# Shaping a minibinder for a ribosomal subunit interface protein

The target is a ribosomal subunit interface protein from Gammaproteobacteria, possibly a single domain of it.

Target sequence: MHIEIQSRDQPLDTALRAHIERRLGFALGRFSNRINRVEVTLSNLNGPRGGVDQHCQIRVAAGRLPTLVVEETAAELGAAIDRAVDRCGRNLARQVSRERNFSRDAWPVGDASSI

Starting minibinder, 70 residues: SEEEELERALALLEYQAELAKAVAAEYKAAGRAGLVRDEITNYFKEVRDNHPLIGPLAMKYLDEVQAILD

A model of the two together, with the target as the first chain:
């Protein structure tokens, strides 16, 4: 599983990189044989009252599955990351479960090419 | 083959146990162990339920990680 992390508004220190890699490795590791790439983008967003919110986007490219995109915003960057990783894991689990039920030709009702 | 699938499942379990211990230690040190306890527990129980031959090992790893969280 290849993880790329990009931070747009502040330097990405080694401890934060290691944290993100551990959390993603645990949350997504059981799907690692299906995952081509995970891209994490960290950025700051100005809030409506002039505060700075932290934003985390995670994109997962997993074989034949649709690209999964999750975004979270929080006052603290760690919270945005934790929520994004958790949603990413749950959403990927759901996509994998759907694929198992309709892998290839979703039973004999038709072939996959008719979609 | 079935033997190759078992070997991959075992290798994945051992890798995930190491990650779970690191995550548990990090969140425990931050006073946030409760945020990861269920996710960790559910992972190892899922391994037990889906892979009976390595289930006892998965539960042993869960005990070890829970000791870190406690």
């Amino acid at each position: 599983m290849h993880i790329e992390i990009q931070s747009r508004d502040q330097p990405l220190d080694t401890a934060l990189r290691a944290h993100i890699e551990r959390r993603l490795g645990f949350a997504l590791g059981r799907f690692s044989n299906r995952i081509n790439r995970v891209e994490v983008t960290l950025s700051n967003l100005n809030g409506p009252r002039g505060g700075v919110d932290q934003h985390c986007q995670i994109r997962v490219a997993a074989g034949r599955l649709p690209t999964l995109v999750v975004e979270e915003t929080a006052a603290e960057l760690g919270a945005a990351i934790d929520r994004a990783v958790d949603r990413c894991g749950r959403n990927l689990a759901r996509q994998v479960s759907r694929e198992r039920n309709f892998s290839r030709d979703a039973w004999p009702v038709g072939d996959a090419s008719s979609i | 083959s079935e033997e190759e699938e078992l070997e991959r499942a075992l290798a994945l379990l051992e890798y995930q146990a190491e990650l779970a211990k690191a995550v548990a230690a990090e969140y425990k040190a931050a006073g946030r162990a409760g945020l990861v306890r269920d996710e960790i527990t559910n992972y190892f129980k899922e391994v037990r339920d889906n892979h009976p031959l390595i289930g006892p090992l998965a539960m042993k790893y869960l005990d070890e990680v829970q000791a870190i969280l406690d």

The site on the target spans two helical stretches. One carries H19, R22, R23, G25, F26, A27, G29 and R30; the other carries G78, A79, D82, R83 and D86, with E76 in an adjoining loop.

All structures and outcomes here are predictions, with no binding measurements behind them. Each mutant is made from, and compared with, the best design so far, called the parent.

## R32H+I40M

What happens when R32H+I40M alters the binder's second helix?

Result: The mutant ranks lower and is set aside. Binder R32 grazes target D82, whereas histidine finds no lasting partner. Methionine at 40 rests on target F26, as isoleucine does. The pose shifts, adding a hydrogen bond from binder Y27 to target H19 and contact between binder H51 and target P108. New contacts alone evidently do not make a better design.

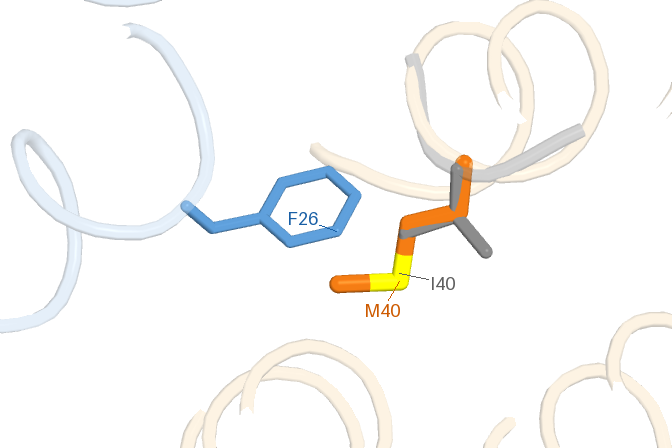
I40M beside target F26, with the parent laid onto the new pose; the old side chain is gray, the new orange and target residues blue. In every panel, a dashed line is a polar contact in that particular model; a bond that most other predictions lack is treated as absent in the text.

## R8A+E18S

Does it matter if R8A+E18S removes two charges from the first helix?

Result: The pair is predicted to be neutral, and the parent stays. Neither position holds a contact with the target before or after, which probably explains the tolerance.

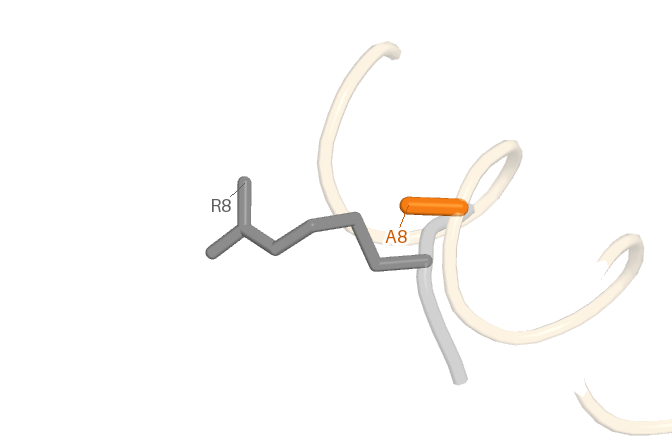
R8A, with no target residue near enough to draw.

## L12N+Q66M

How does L12N+Q66M, in the first and third helices, fare?

Result: It is disfavored by the calculation and dropped. Binder L12 lies against target R30, while the shorter, polar asparagine only brushes target G29 and R30. Position 66 has no stable contact either way, so poorer packing at 12 is the likelier cause, though it is not isolated.

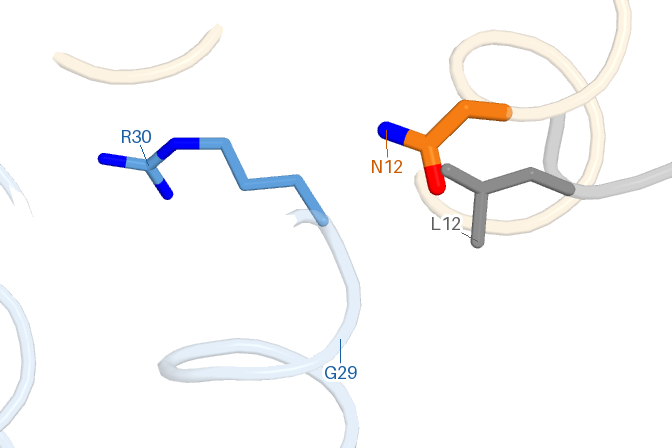
L12N with target G29 and R30.

## Y27M+N42E

What comes of Y27M+N42E, which removes a ring from the first helix and adds an acid to the second?

Result: This mutant ranks far higher and becomes the parent. Binder Y27 touches target H19, R23 and D82, hydrogen bonding to the last two. Methionine gives up those bonds but still nestles against R23 and D82. Binder E42 just reaches target R90, where asparagine has no regular contact.

Meanwhile, binder R32 gains a salt bridge to target E76 and settles against target G78 and A79. A flexible methionine may let the binder seat better on this second stretch, although the two mutations share the credit.

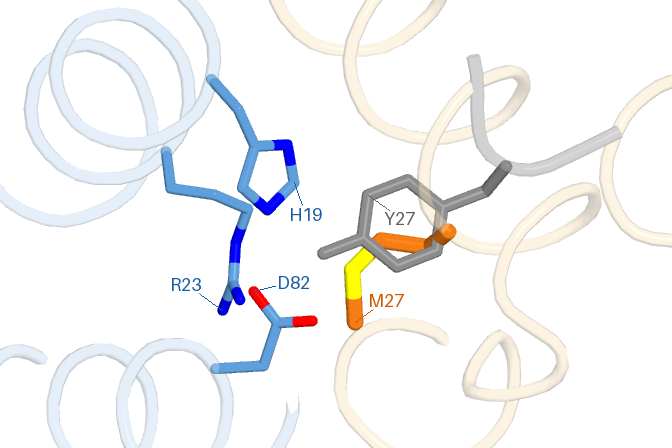
Y27M with target H19, R23 and D82.

## L12Q+V36D

What if L12Q+V36D makes two hydrophobic positions polar?

Result: The mutant is far inferior by the score and is discarded. In the parent, L12 leans on target R30 and V36, in the second helix, skims target R23. The mutant has no reliable pose, so its contacts cannot be read. Aspartate near arginine sounds attractive, but stripping water from a charge may cost more than the pairing returns.

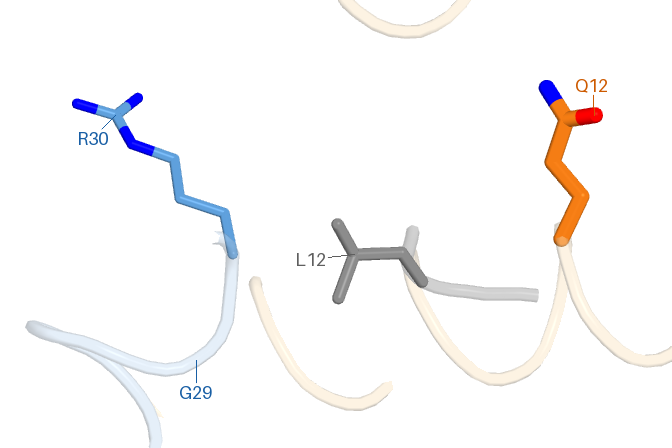
L12Q laid onto the parent's pose, with target G29 and R30.

## E26Y+L35K

Where does E26Y+L35K land, with an acid removed from the first helix and a base added to the second?

Result: It ranks far lower, and the parent stands. Binder E26 hydrogen bonds to target H19 and forms a salt bridge with target R22, while binder L35 sits against target D82. The mutant cannot be placed with confidence. Tyrosine cannot supply the salt bridge, and lysine may be repelled by nearby target R83 and R90 despite the neighboring acids.

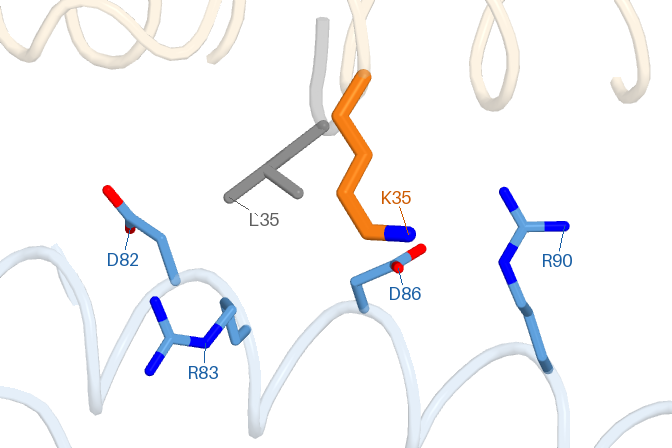
L35K laid onto the parent's pose, with target D82, R83, D86 and R90.

## M27Y+G34D

What follows when M27Y+G34D restores tyrosine and adds aspartate to the second helix?

Result: The pair is predicted to be strongly deleterious and is not kept. Binder Y27 regains contact with target H19 and a hydrogen bond to target D82; position 34 has no firm contact as either residue. The pose shifts, and binder R32 loses target E76, G78 and A79. This supports the idea that methionine permits those contacts, though G34D may also matter.

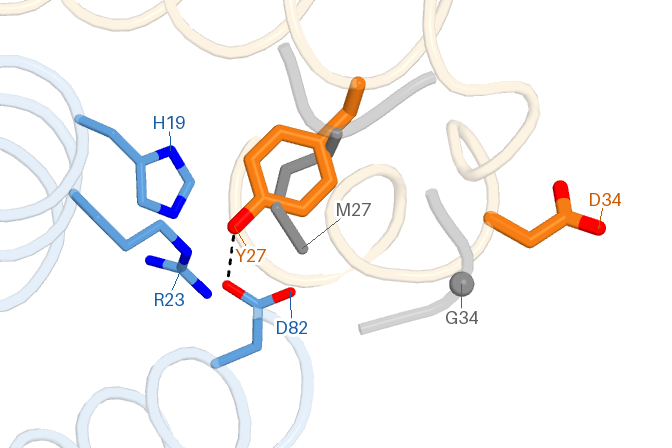
M27Y+G34D with target H19, R23 and D82.

## A20S+E39F

How does the design respond to A20S+E39F, a hydroxyl on the first helix and a ring on the second?

Result: The calculation strongly disfavors it, leaving the parent in place. Binder A20 and E39 both touch target F26. E39 also meets target A27 and pairs with target R23, despite lying near the like charge of target D86. No dependable pose emerges. Losing the salt bridge may outweigh any relief from repulsion, and serine may suit the F26 ring less than alanine does.

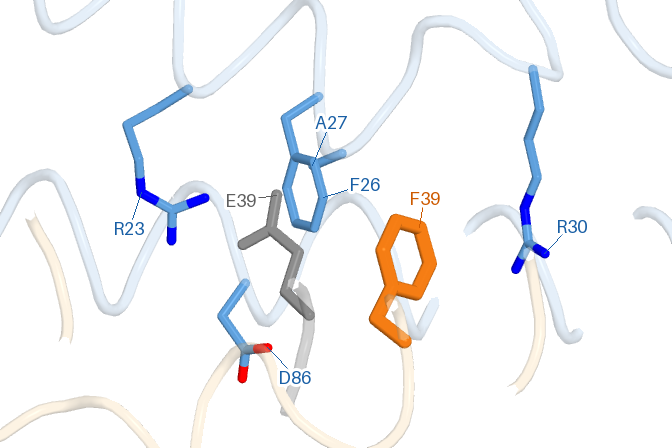
E39F with target R23, F26, A27, R30 and D86.

## M27Q+L35Q

What do the two glutamines of M27Q+L35Q do?

Result: The mutant ranks far lower and is dropped. In the parent, M27 lies against target R23 and D82, and L35 also against D82. The mutant's placement is uncertain. Although these target residues are charged, their side chains have carbon stems, which plausibly favor nonpolar neighbors over amides.

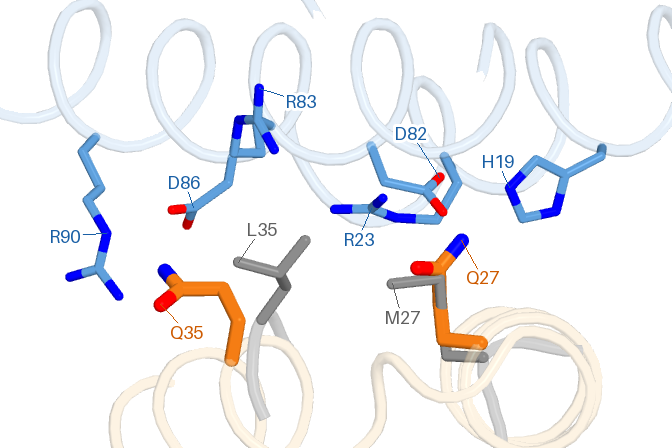
M27Q+L35Q laid onto the parent's pose, with target H19, R23, D82, R83, D86 and R90.

## Q16W+V36Y

What is the effect of adding aromatic bulk to the first two helices with Q16W+V36Y?

Result: It is inferior by the score, so the parent remains. Binder Q16 touches target F26 and hydrogen bonds to its backbone. Tryptophan loses that bond while contacting target F26, G29 and P108. Binder Y36 reaches target F26, replacing valine's faint touch on target R23. Further contacts appear, including binder L35 with target D86 and binder H51 with target W107, so the contacts do not readily explain the decline.

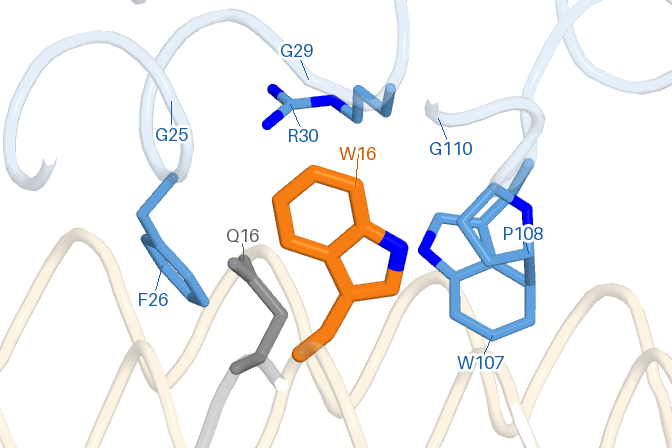
Q16W with target G25, F26, G29, R30, W107 and P108.

## I40F+Y43L

Suppose I40F+Y43L moves an aromatic ring one turn along the second helix: what then?

Result: The exchange is predicted to be highly deleterious and is rejected. Both positions contact target F26 before and after. Binder Q16 loses its backbone hydrogen bond, while binder R32 and E39 gain bonds to the backbone of target G78 and A27, respectively. The shape of the fit around F26 may matter, but these contacts do not settle the cause.

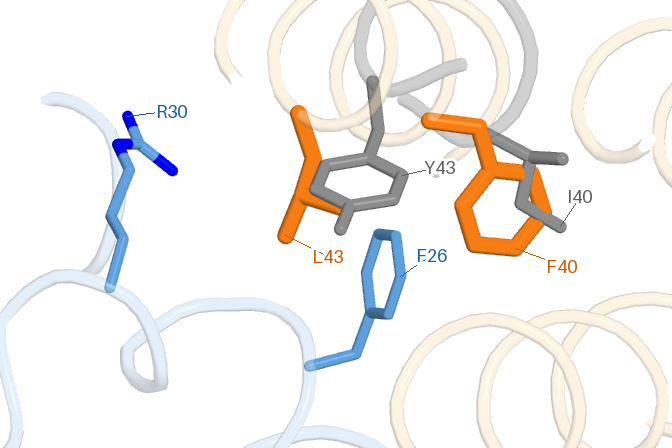
I40F+Y43L with target F26 and R30.

## Q16M+V23W

How does Q16M+V23W, both in the first helix, compare with the parent?

Result: It ranks far lower and is not carried forward. Binder V23 fits against target R22 and R23, where tryptophan may be too large. Methionine also cannot reproduce the hydrogen bond from binder Q16 to the target backbone. Without a trustworthy pose, both explanations remain inferences.

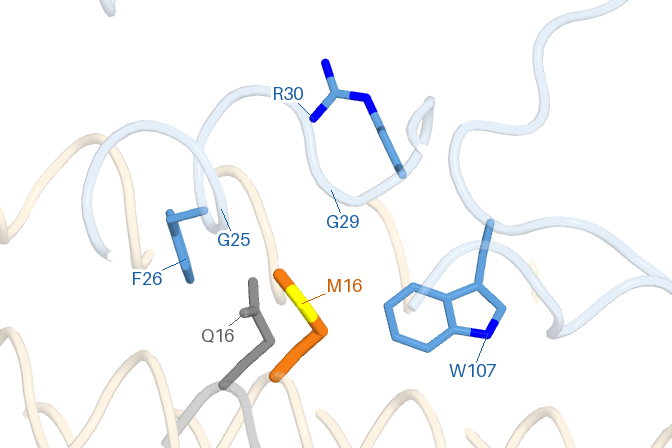
Q16M with target G25, F26, G29, R30 and W107.

## L12Y+V36T

What about L12Y+V36T, which introduces two hydroxyl groups?

Result: The mutant is about level by the score, and the parent is retained. Binder position 12 trades target R30 for target A112, while threonine at 36 grazes target R23 much as the similarly shaped valine does. Binder Q16 loses its backbone bond, and binder E39 is no longer close to target D86. These changes may offset each other; in any case, the Q16 bond is not indispensable.

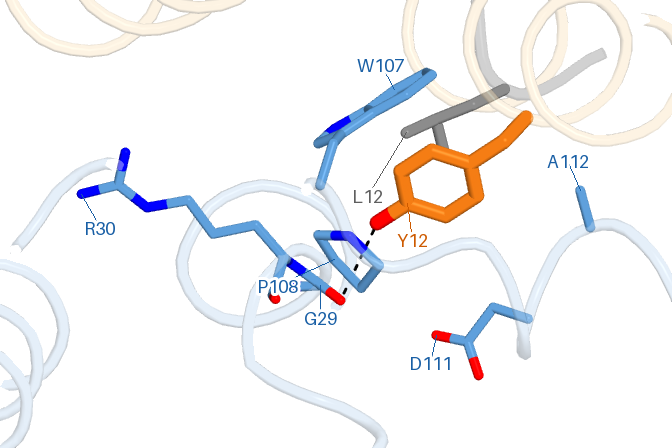
L12Y with target G29, R30, W107, P108, D111 and A112.

## V36Y+E39L

Which way does V36Y+E39L, on neighboring turns of the second helix, move the design?

Result: It is heavily disfavored by the calculation and discarded. No convincing pose is found. Leucine cannot keep the salt bridge from binder E39 to target R23, and tyrosine adds bulk where valine only skims that arginine. Since Q16W+V36Y still yields a pose and A20S+E39F does not, suspicion falls mainly on losing E39.

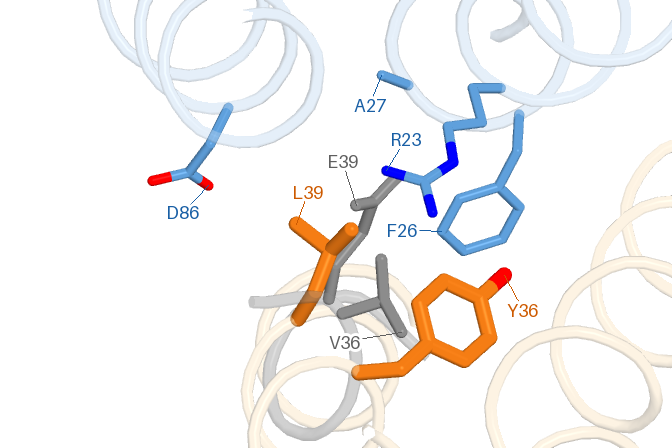
V36Y+E39L with target R23, F26, A27 and D86.

## A11K+Y15K

What happens when A11K+Y15K puts two lysines on the first helix?

Result: The pair is predicted to be beneficial, and this mutant becomes the parent. Neither position engages the target steadily before or after, so direct contacts do not explain the gain. An indirect effect of surface charge on this acidic binder is possible.

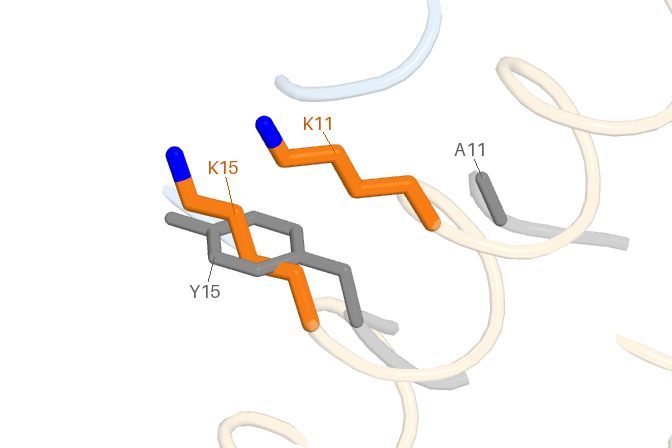
A11K+Y15K, with no target residue near enough to draw.

## Q16L+E46L

How does Q16L+E46L fare, with leucine replacing a polar residue in each of the first two helices?

Result: It ranks far lower, and the parent is unchanged. Binder Q16 bonds to the backbone of target F26, and binder E46 forms a salt bridge with target R30. Leucine can do neither, which may be why the mutant has no reliable pose, although the two losses cannot be separated.

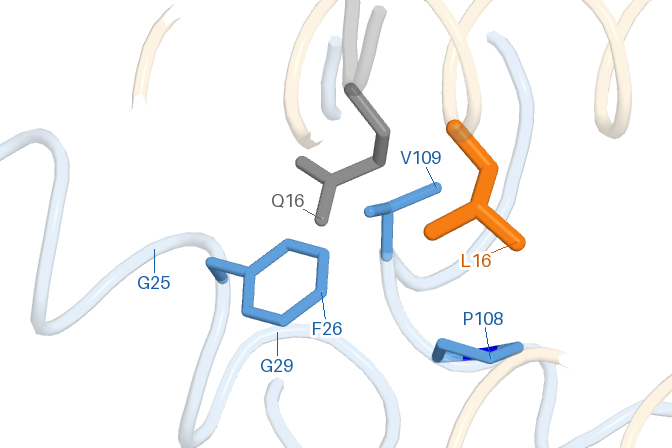
Q16L with target G25, F26, G29, P108 and V109.

## The resulting design

The best design carries Y27M+N42E and A11K+Y15K. It ranks far higher than the start, and its interface is predicted with confidence.

Final sequence: SEEEELERALKLLEKQAELAKAVAAEMKAAGRAGLVRDEITEYFKEVRDNHPLIGPLAMKYLDEVQAILD

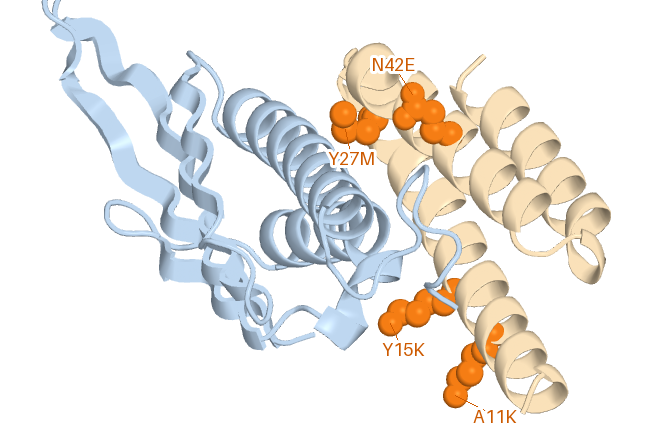
The final complex, with the target pale blue, the binder pale orange and side chains that differ from the start as orange spheres.

## What does this target want from a binder?

The predictions favor a snug, largely nonpolar cradle for target F26, built from binder L19, A20, I40 and Y43, with Q16 reaching its backbone. Around it they favor acids facing the target's arginines: binder E26 with R22, E39 with R23 and E46 with R30.

They also favor medium-sized nonpolar side chains against charged target residues: binder V23 on R22 and R23, M27 on R23 and D82, and L35 on D82 and R83. Binder R32 extends the interface by pairing with target E76 and D82. Lysines at binder 11 and 15 are favored together, without an evident contact.

Because mutations come in pairs, the cautions are tentative. The predictions disfavor designs that remove the interface acids, make binder 27 and 35 polar, put amides at 12, add large rings at 23 or 36, or rearrange the side chains around target F26.